Biochemist: The target is methylglyoxal synthase from Plastoroseomonas hellenica: MQSPLRIGLVAHDAKKAELIAWAQRWEDWLARHSLVGTGTSADDIEQACPSLRVEHLRSGPDGGDMQLGARIVDGGIDALVFLLDPASAHAHEADFRALIRVALIAGIPVALSEASAEHLAIGMSLPAPAVAEPEFREIYSSSNGDHWRLGIARGRMFVRHQPNAASGGTATDTDLEQFLSSGAGPEHHALRRMIEQRKRGTESP

The starting minibinder is: MSRRRRGRENFTYAEFLADVREELARPPSSADMTPEELAQAERNRRLLAIIQGGEGIDLSPASPEKLVRARRVLADWLMSD

A model of the two together, with the target as the first chain:
């Protein structure tokens, strides 16, 4: 992970101890990011985690949820940890429902429980996944230097025909099922032989 | 059938069939499948049938989500040494 994130931190009163415990476990990771919190949650985190600085918004009942929601609308928040007390279904419910709705519309990660916040921190502390390169295995090489390779990528199995470099041709991919269903050339026979050899392979090497 | 995946080790055809049977025996998931996932399931059914050559596992009762899950077993087997 290279770029600092901007993380919103909110807890209902009954969940503040859980938010603090989570922030303590993840203090080193959180210290690398910009933190925004509502009300006394921001104060409590800073008191428990000396290396953290949390930008303080108003308390949730005093419009803090709306301030954080506006930040999310403007693209200023990359993740929301909002430890919500589901037993509290009273005053200001519309405010935090709007906050959650805006976060979902923005498509940012949202954690509403400590267990989800743990997974969010694990996932966001990892590097962004690179686009997986296809994994290849040679099937057949023709006398003129063309190559036919079994490829696996992103849940698909396919056969890549790579023309020889001197031809200037471009690679083409054929779905593996389609390739096996319709062809009778040497490359098709080679793939079928490869499969049959694997089926006849010994239980021990 | 205890073996799940062998990576680059010798992954035998008997182990492949056992792992596919295990996937097909798992309880079905209630998750909705996209049209693309359904198409992939049917491609996997046909591919497994081609590989088995008419012998082996009866695929007719297999649900689409199980066939998608069996794809990983098939890919591992095809790419193993």
């Amino acid at each position: 992970m290279q770029s600092p994130l901007r993380i919103g931190l909110v807890a209902h009163d009954a969940k503040k101890a859980e938010l603090i415990a989570w922030a303590q476990r993840w203090e080193d990771w959180l210290a690398r990011h910009s933190l925004v919190g509502t009300g006394t949650s921001a104060d409590d985190i800073e008191q428990a985690c000396p290396s953290l600085r949390v930008e303080h918004l108003r308390s949730g009942p005093d419009g803090g949820d709306m301030q954080l929601g506006a930040r999310i609308v403007d693209g200023g928040i990359d993740a929301l940890v909002f430890l919500l007390d589901p037993a509290s279904a009273h005053a200001h419910e519309a405010d935090f429902r709007a906050l959650i709705r805006v976060a979902l519309i923005a498509g940012i990660p949202v954690a509403l429980s400590e267990a989800s916040a743990e997974h969010l921190a694990i996932g966001m502390s990892l590097p962004a996944p690179a686009v997986a390169e296809p994994e290849f295995r040679e099937i057949y090489s023709s006398s003129n230097g063309d190559h036919w390779r079994l490829g696996i990528a992103r849940g698909r199995m396919f056969v890549r025909h790579q023309p020889n470099a001197a031809s200037g041709g471009t690679a083409t991919d054929t779905d593996l099922e389609q390739f096996l269903s319709s062809g009778a050339g040497p490359e098709h026979h080679a793939l079928r032989r490869m499969i049959e050899q694997r089926k006849r392979g010994t239980e021990s090497p | 059938m205890s073996r799940r995946r062998r990576g680059r080790e010798n992954f035998t055809y008997a182990e492949f069939l056992a792992d596919v049977r295990e996937e097909l025996a798992r309880p079905p998931s209630s998750a909705d499948m996209t049209p693309e996932e359904l198409a992939q399931a049917e491609r996997n059914r046909r591919l497994l049938a081609i590989i088995q050559g008419g012998e082996g596992i009866d695929l007719s009762p297999a649900s689409p989500e199980k066939l998608v899950r069996a794809r990983r077993v098939l890919a591992d087997w095809l790419m193993s040494d």

Structural biologist: Every structure and outcome here is a computed prediction, with no binding measurements behind it.

Biochemist: Does the binder mutation Y13I improve binding, or is it a liability?

Structural biologist: It's a predicted liability against our reference, the starting design. Tyr13 in binder helix 1 rests against target Lys199. With isoleucine, the binder has no reliable placement, so the ring's reach may matter.

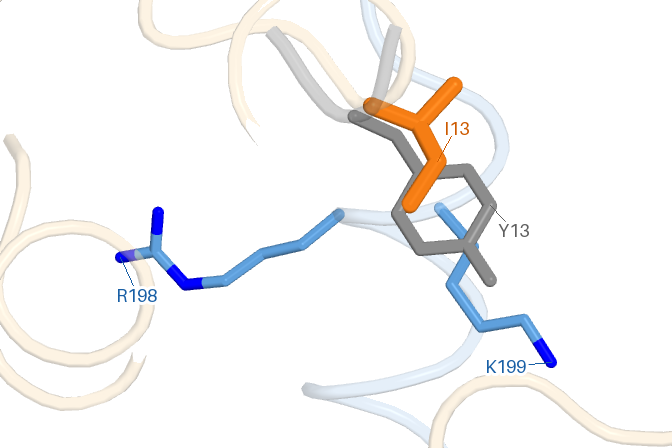
Y13I near target Arg198 and Lys199, with the old side chain gray, the new one orange and target residues blue. Here and below, any dashes link polar atoms that lie close in one sampled model; the description keeps to bonds found in a majority of the models.

Biochemist: Does L78I improve recognition of the target?

Structural biologist: No, predicted recognition worsens greatly. Leu78 in binder helix 3 only grazes target residues such as Leu150, Met157 and Ile195, yet the mutant's docking is uncertain. Branching closer to the backbone may fit poorly here.

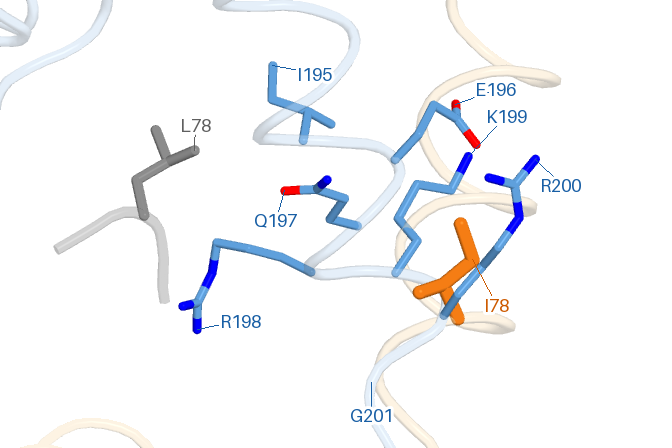
L78I overlaid on the earlier pose, near target Ile195 and Arg198.

Biochemist: Do F11Q and M79A together help or hurt?

Structural biologist: They hurt badly in the prediction, leaving no dependable binding mode. The binder's loop residue Phe11 has no consistent contact, while its Met79 lies against target Glu135, Phe136, Arg137, Leu150 and Ile152. Alanine probably cannot fill that space, but either mutation could be responsible.

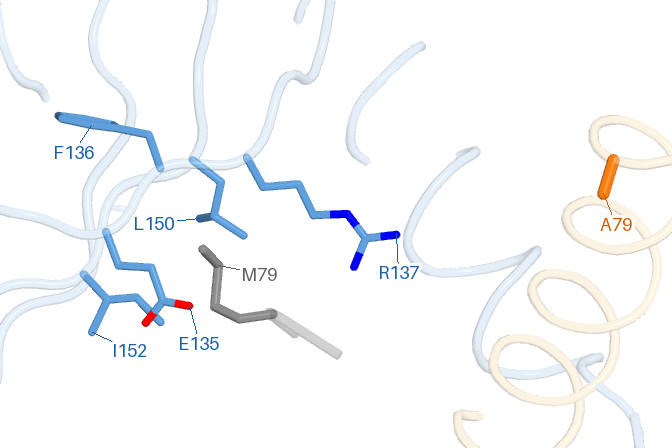
M79A overlaid on the earlier pose, near target Phe136, Leu150 and Ile152.

Biochemist: Does the N10D mutant bind more tightly than the reference?

Structural biologist: No, it's predicted to bind about as tightly. Binder loop residue Asn10 brushes target Pro205, and aspartate finds no lasting partner, so that touch seems dispensable.

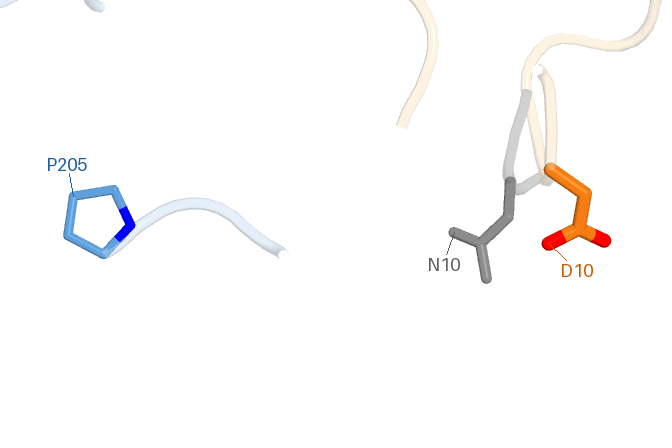
N10D with target Pro205.

Biochemist: Is W77F an improvement or a liability?

Structural biologist: A predicted liability. In binder helix 3, phenylalanine still meets target Arg198 and Lys199, and neighboring binder Leu78 gains contact with target Ile195. However, target Arg198 loses hydrogen bonding involving binder position 77 and Ser80. The larger tryptophan may hold this end of the helix in place.

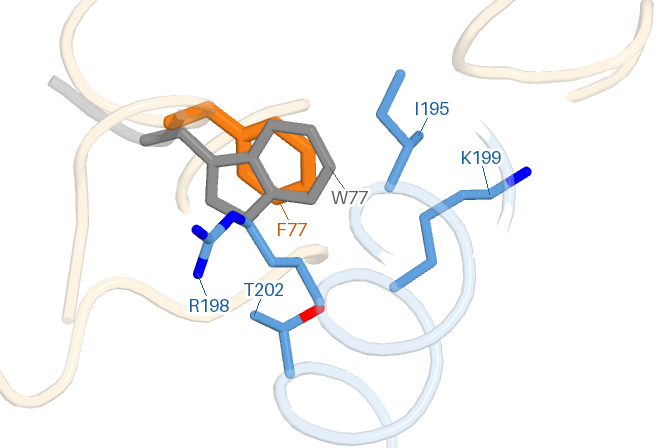
W77F with target Ile195, Arg198 and Lys199.

Biochemist: Does R8K confer better recognition?

Structural biologist: No, predicted recognition is essentially unaffected. Binder loop residue Arg8 has no regular partner, whereas lysine forms a salt bridge with target Glu135. That pairing brings no evident benefit.

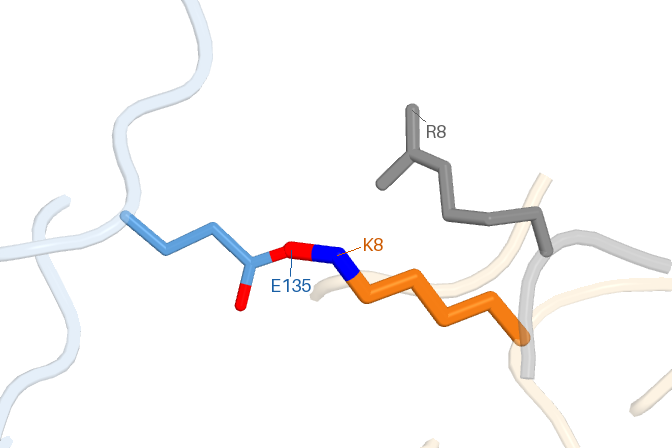
R8K with target Glu135.

Biochemist: Does A75M help or hurt?

Structural biologist: Neither, as modelled. Ala75 in binder helix 3 touches target Ile152. Methionine also reaches target Gly155 and Met157, and binder Met79 gains a backbone hydrogen bond to target Arg137. There seems to be room for bulk, but no need for it.

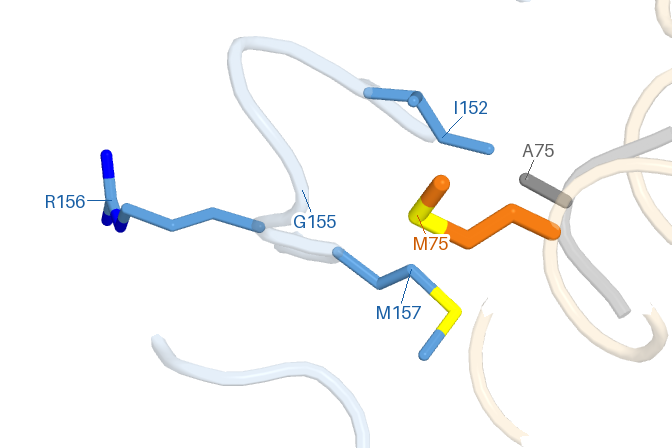
A75M with target Ile152, Gly155 and Met157.

Biochemist: Does the L47Y mutant bind more tightly than the reference?

Structural biologist: No, it's predicted to bind far less tightly. Leu47 in binder helix 2 nestles against target Met157, Leu176 and Glu177. The mutant cannot be placed with confidence, perhaps because a broad, rigid ring crowds that site.

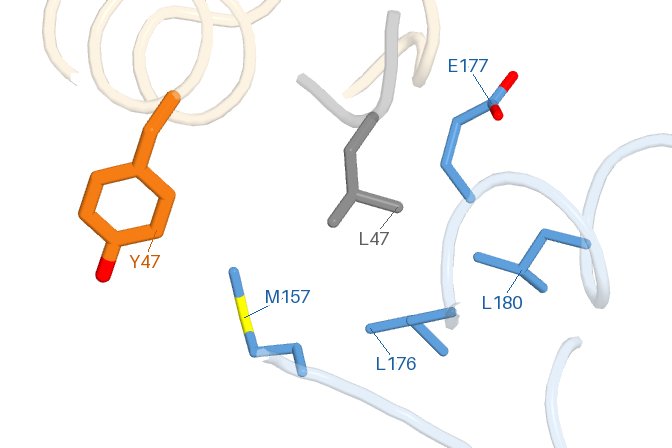
L47Y overlaid on the earlier pose, near target Met157, Leu176 and Glu177.

Biochemist: Does Q40R improve binding, or is it a liability?

Structural biologist: It's a severe predicted liability. Gln40 in binder helix 2 skims target Gly155 and Arg156, and with arginine no convincing complex emerges. A longer, positive side chain may be repelled by target Arg156.

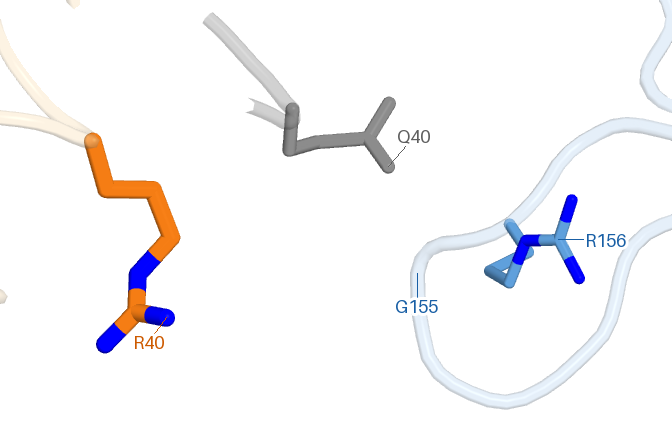
Q40R overlaid on the earlier pose, near target Gly155 and Arg156.

Biochemist: Do Y13Q and M79F together improve recognition?

Structural biologist: No, predicted recognition worsens sharply, and the docking becomes unreliable. The binder loses the ring beside target Lys199, and a rigid ring replaces its flexible methionine beside target Leu150 and Ile152. The effects can't be separated.

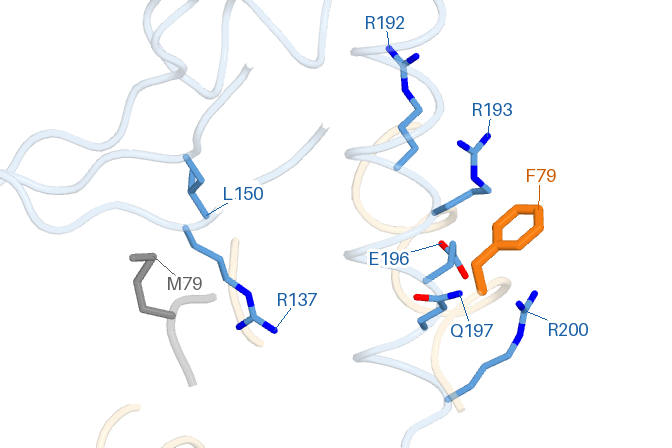
M79F overlaid on the earlier pose, near target Arg137 and Leu150.

Biochemist: Does M33V with R71S help or hurt?

Structural biologist: It helps in the prediction, and this double mutant becomes the reference. Binder loop position 33 has no persistent contact either way. In helix 3, binder Arg71 leans on target Gly155, while serine just reaches target Met157. Removing positive charge near target Arg154 and Arg156 might help, but neither mutation is isolated.

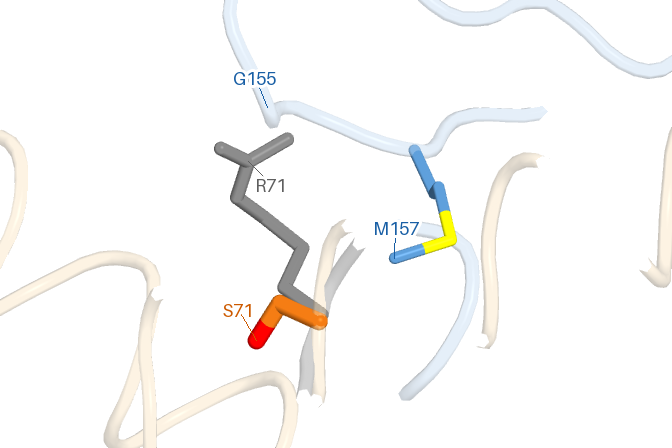
R71S with target Gly155 and Met157.

Biochemist: Does adding Q40N give tighter binding than that reference?

Structural biologist: Yes, predicted binding is tighter, and the mutation is kept. Like glutamine, binder Asn40 sits against target Gly155 and Arg156, but it adds a hydrogen bond to the backbone of target Arg154 as the binder shifts. The shorter amide seems to suit this loop.

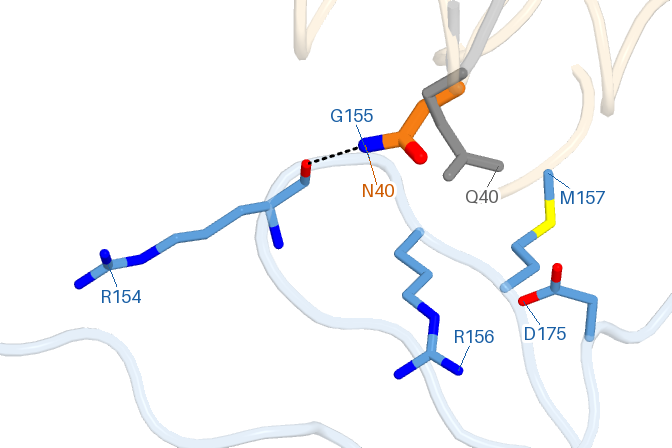
Q40N with target Arg154, Gly155 and Arg156.

Biochemist: Is R4K with L74I an improvement or a liability?

Structural biologist: Neither; it's predicted to be neutral, so the reference stands. Binder position 4 still has no stable partner, and either side chain at 74 meets target Met157. The binder moves, its Arg43 gaining contact with target Asp175 and its Leu47 losing target Met157.

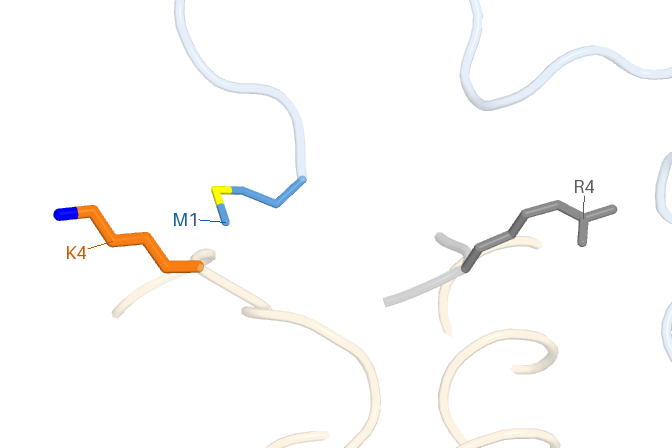
R4K near target Met1, with the old binder overlaid on the new pose.

Biochemist: Does I50V confer improved recognition?

Structural biologist: No, computed recognition is about the same, and it isn't kept. In binder helix 2, valine covers target Leu180 as isoleucine does. Binder Leu47 again parts from target Met157, at no apparent cost.

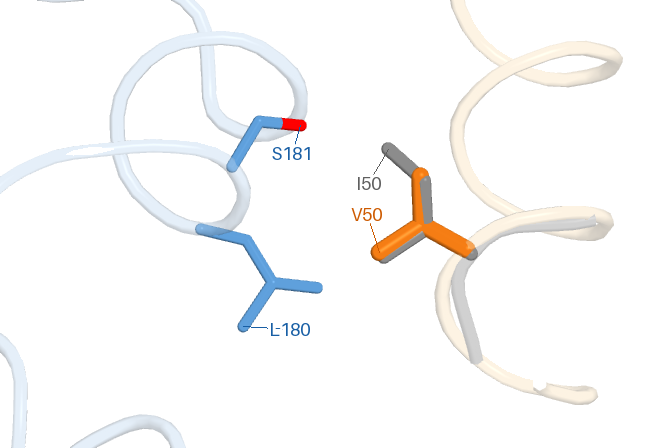
I50V near target Leu180 and Ser181, with the old binder overlaid on the new pose.

Biochemist: Does L78Q help or hurt?

Structural biologist: It's predicted to hurt greatly. Binder Leu78 makes a backbone hydrogen bond to target Arg137. Glutamine makes one to target Arg198 instead and touches target Met157, while the pose changes and binder Arg43 meets target Asp175. A polar amide probably suits this largely hydrophobic patch poorly, and L78I suggests shape matters too.

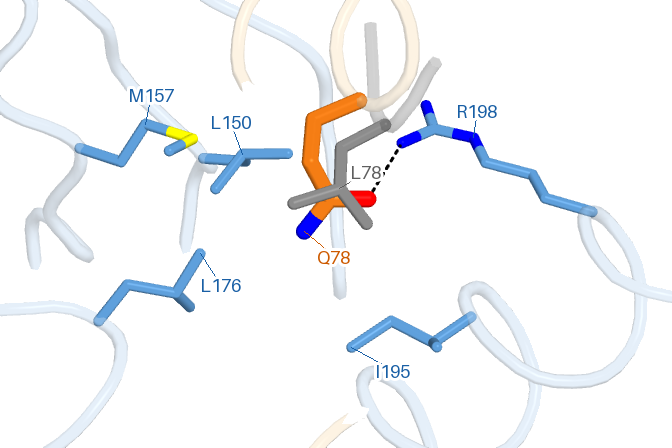
L78Q with target Leu150, Met157, Ile195 and Arg198.

Biochemist: Does the L47K mutant bind more tightly than the reference?

Structural biologist: Yes, more tightly by prediction, making it the new reference. Lysine retains leucine's contacts with target Met157, Leu176 and Glu177 and adds a salt bridge to target Asp175. Its slender chain plausibly fits where tyrosine's ring cannot. As the binder resettles, its Ile51 gains target Leu180 and its Leu78 gains target Leu150. Binder Asn40 lets go of target Arg154 and Arg156, and binder Ala75 of target Met157.

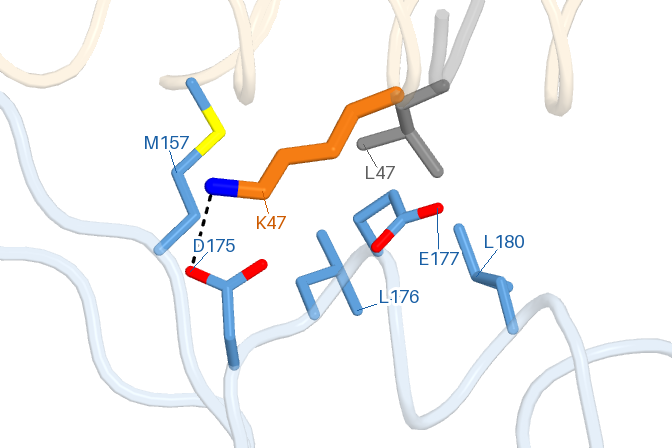
L47K with target Met157, Asp175, Leu176 and Glu177.

Biochemist: Does N44L improve binding, or is it a liability?

Structural biologist: It's a predicted liability. Asn44 in binder helix 2 hydrogen-bonds to the backbone of target Gly155 and lies against target Met157. Leucine's side chain cannot make that bond, a likely cause, and only brushes the methionine. Binder Asn40 and Ile51 also lose target Gly155 and Leu180, respectively, though binder Gln52 gains a backbone hydrogen bond to target Lys199.

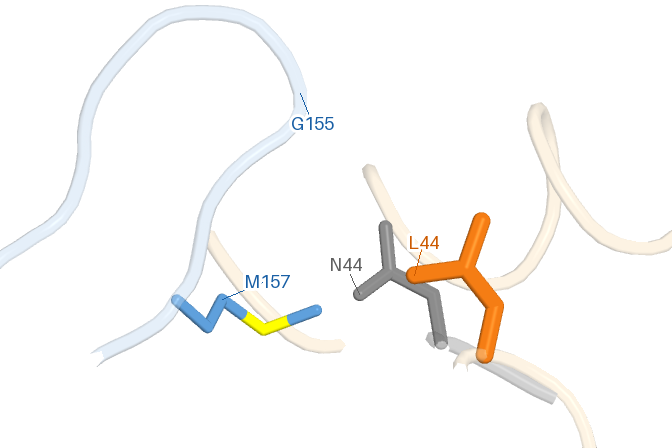
N44L with target Gly155 and Met157.

Biochemist: Which design is best overall?

Structural biologist: The one carrying M33V, Q40N, L47K and R71S. It's predicted to be far better than the start, with a confidently modelled interface: MSRRRRGRENFTYAEFLADVREELARPPSSADVTPEELANAERNRRKLAIIQGGEGIDLSPASPEKLVRASRVLADWLMSD

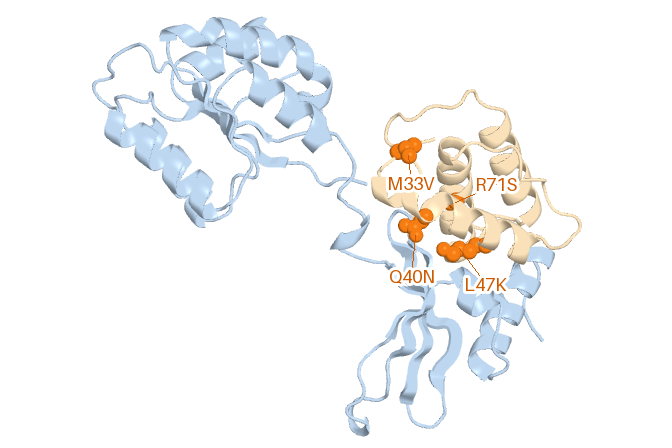
The final complex, with the target pale blue, the binder pale orange and side chains that differ from the start as orange spheres.

Biochemist: What does this target want from a binder?

Structural biologist: The predictions favor an interface carried by binder helices 2 and 3. In helix 2, they favor short amides at 40 and 44, bonding to the backbone around target Gly155, and lysine at 47, pairing with target Asp175. Binder Arg46 pairs with target Glu177, while either isoleucine or valine at 50 serves against target Leu180.

In helix 3, they favor tryptophan at 77 beside target Arg198 and Lys199, and leucine at 78 beside target Leu150. The binder's Tyr13 is worth keeping, and probably its Met79, though that is never changed alone.

They disfavor arginine at binder position 40, leucine at 44, tyrosine at 47, a smaller ring at 77, and isoleucine or glutamine at 78.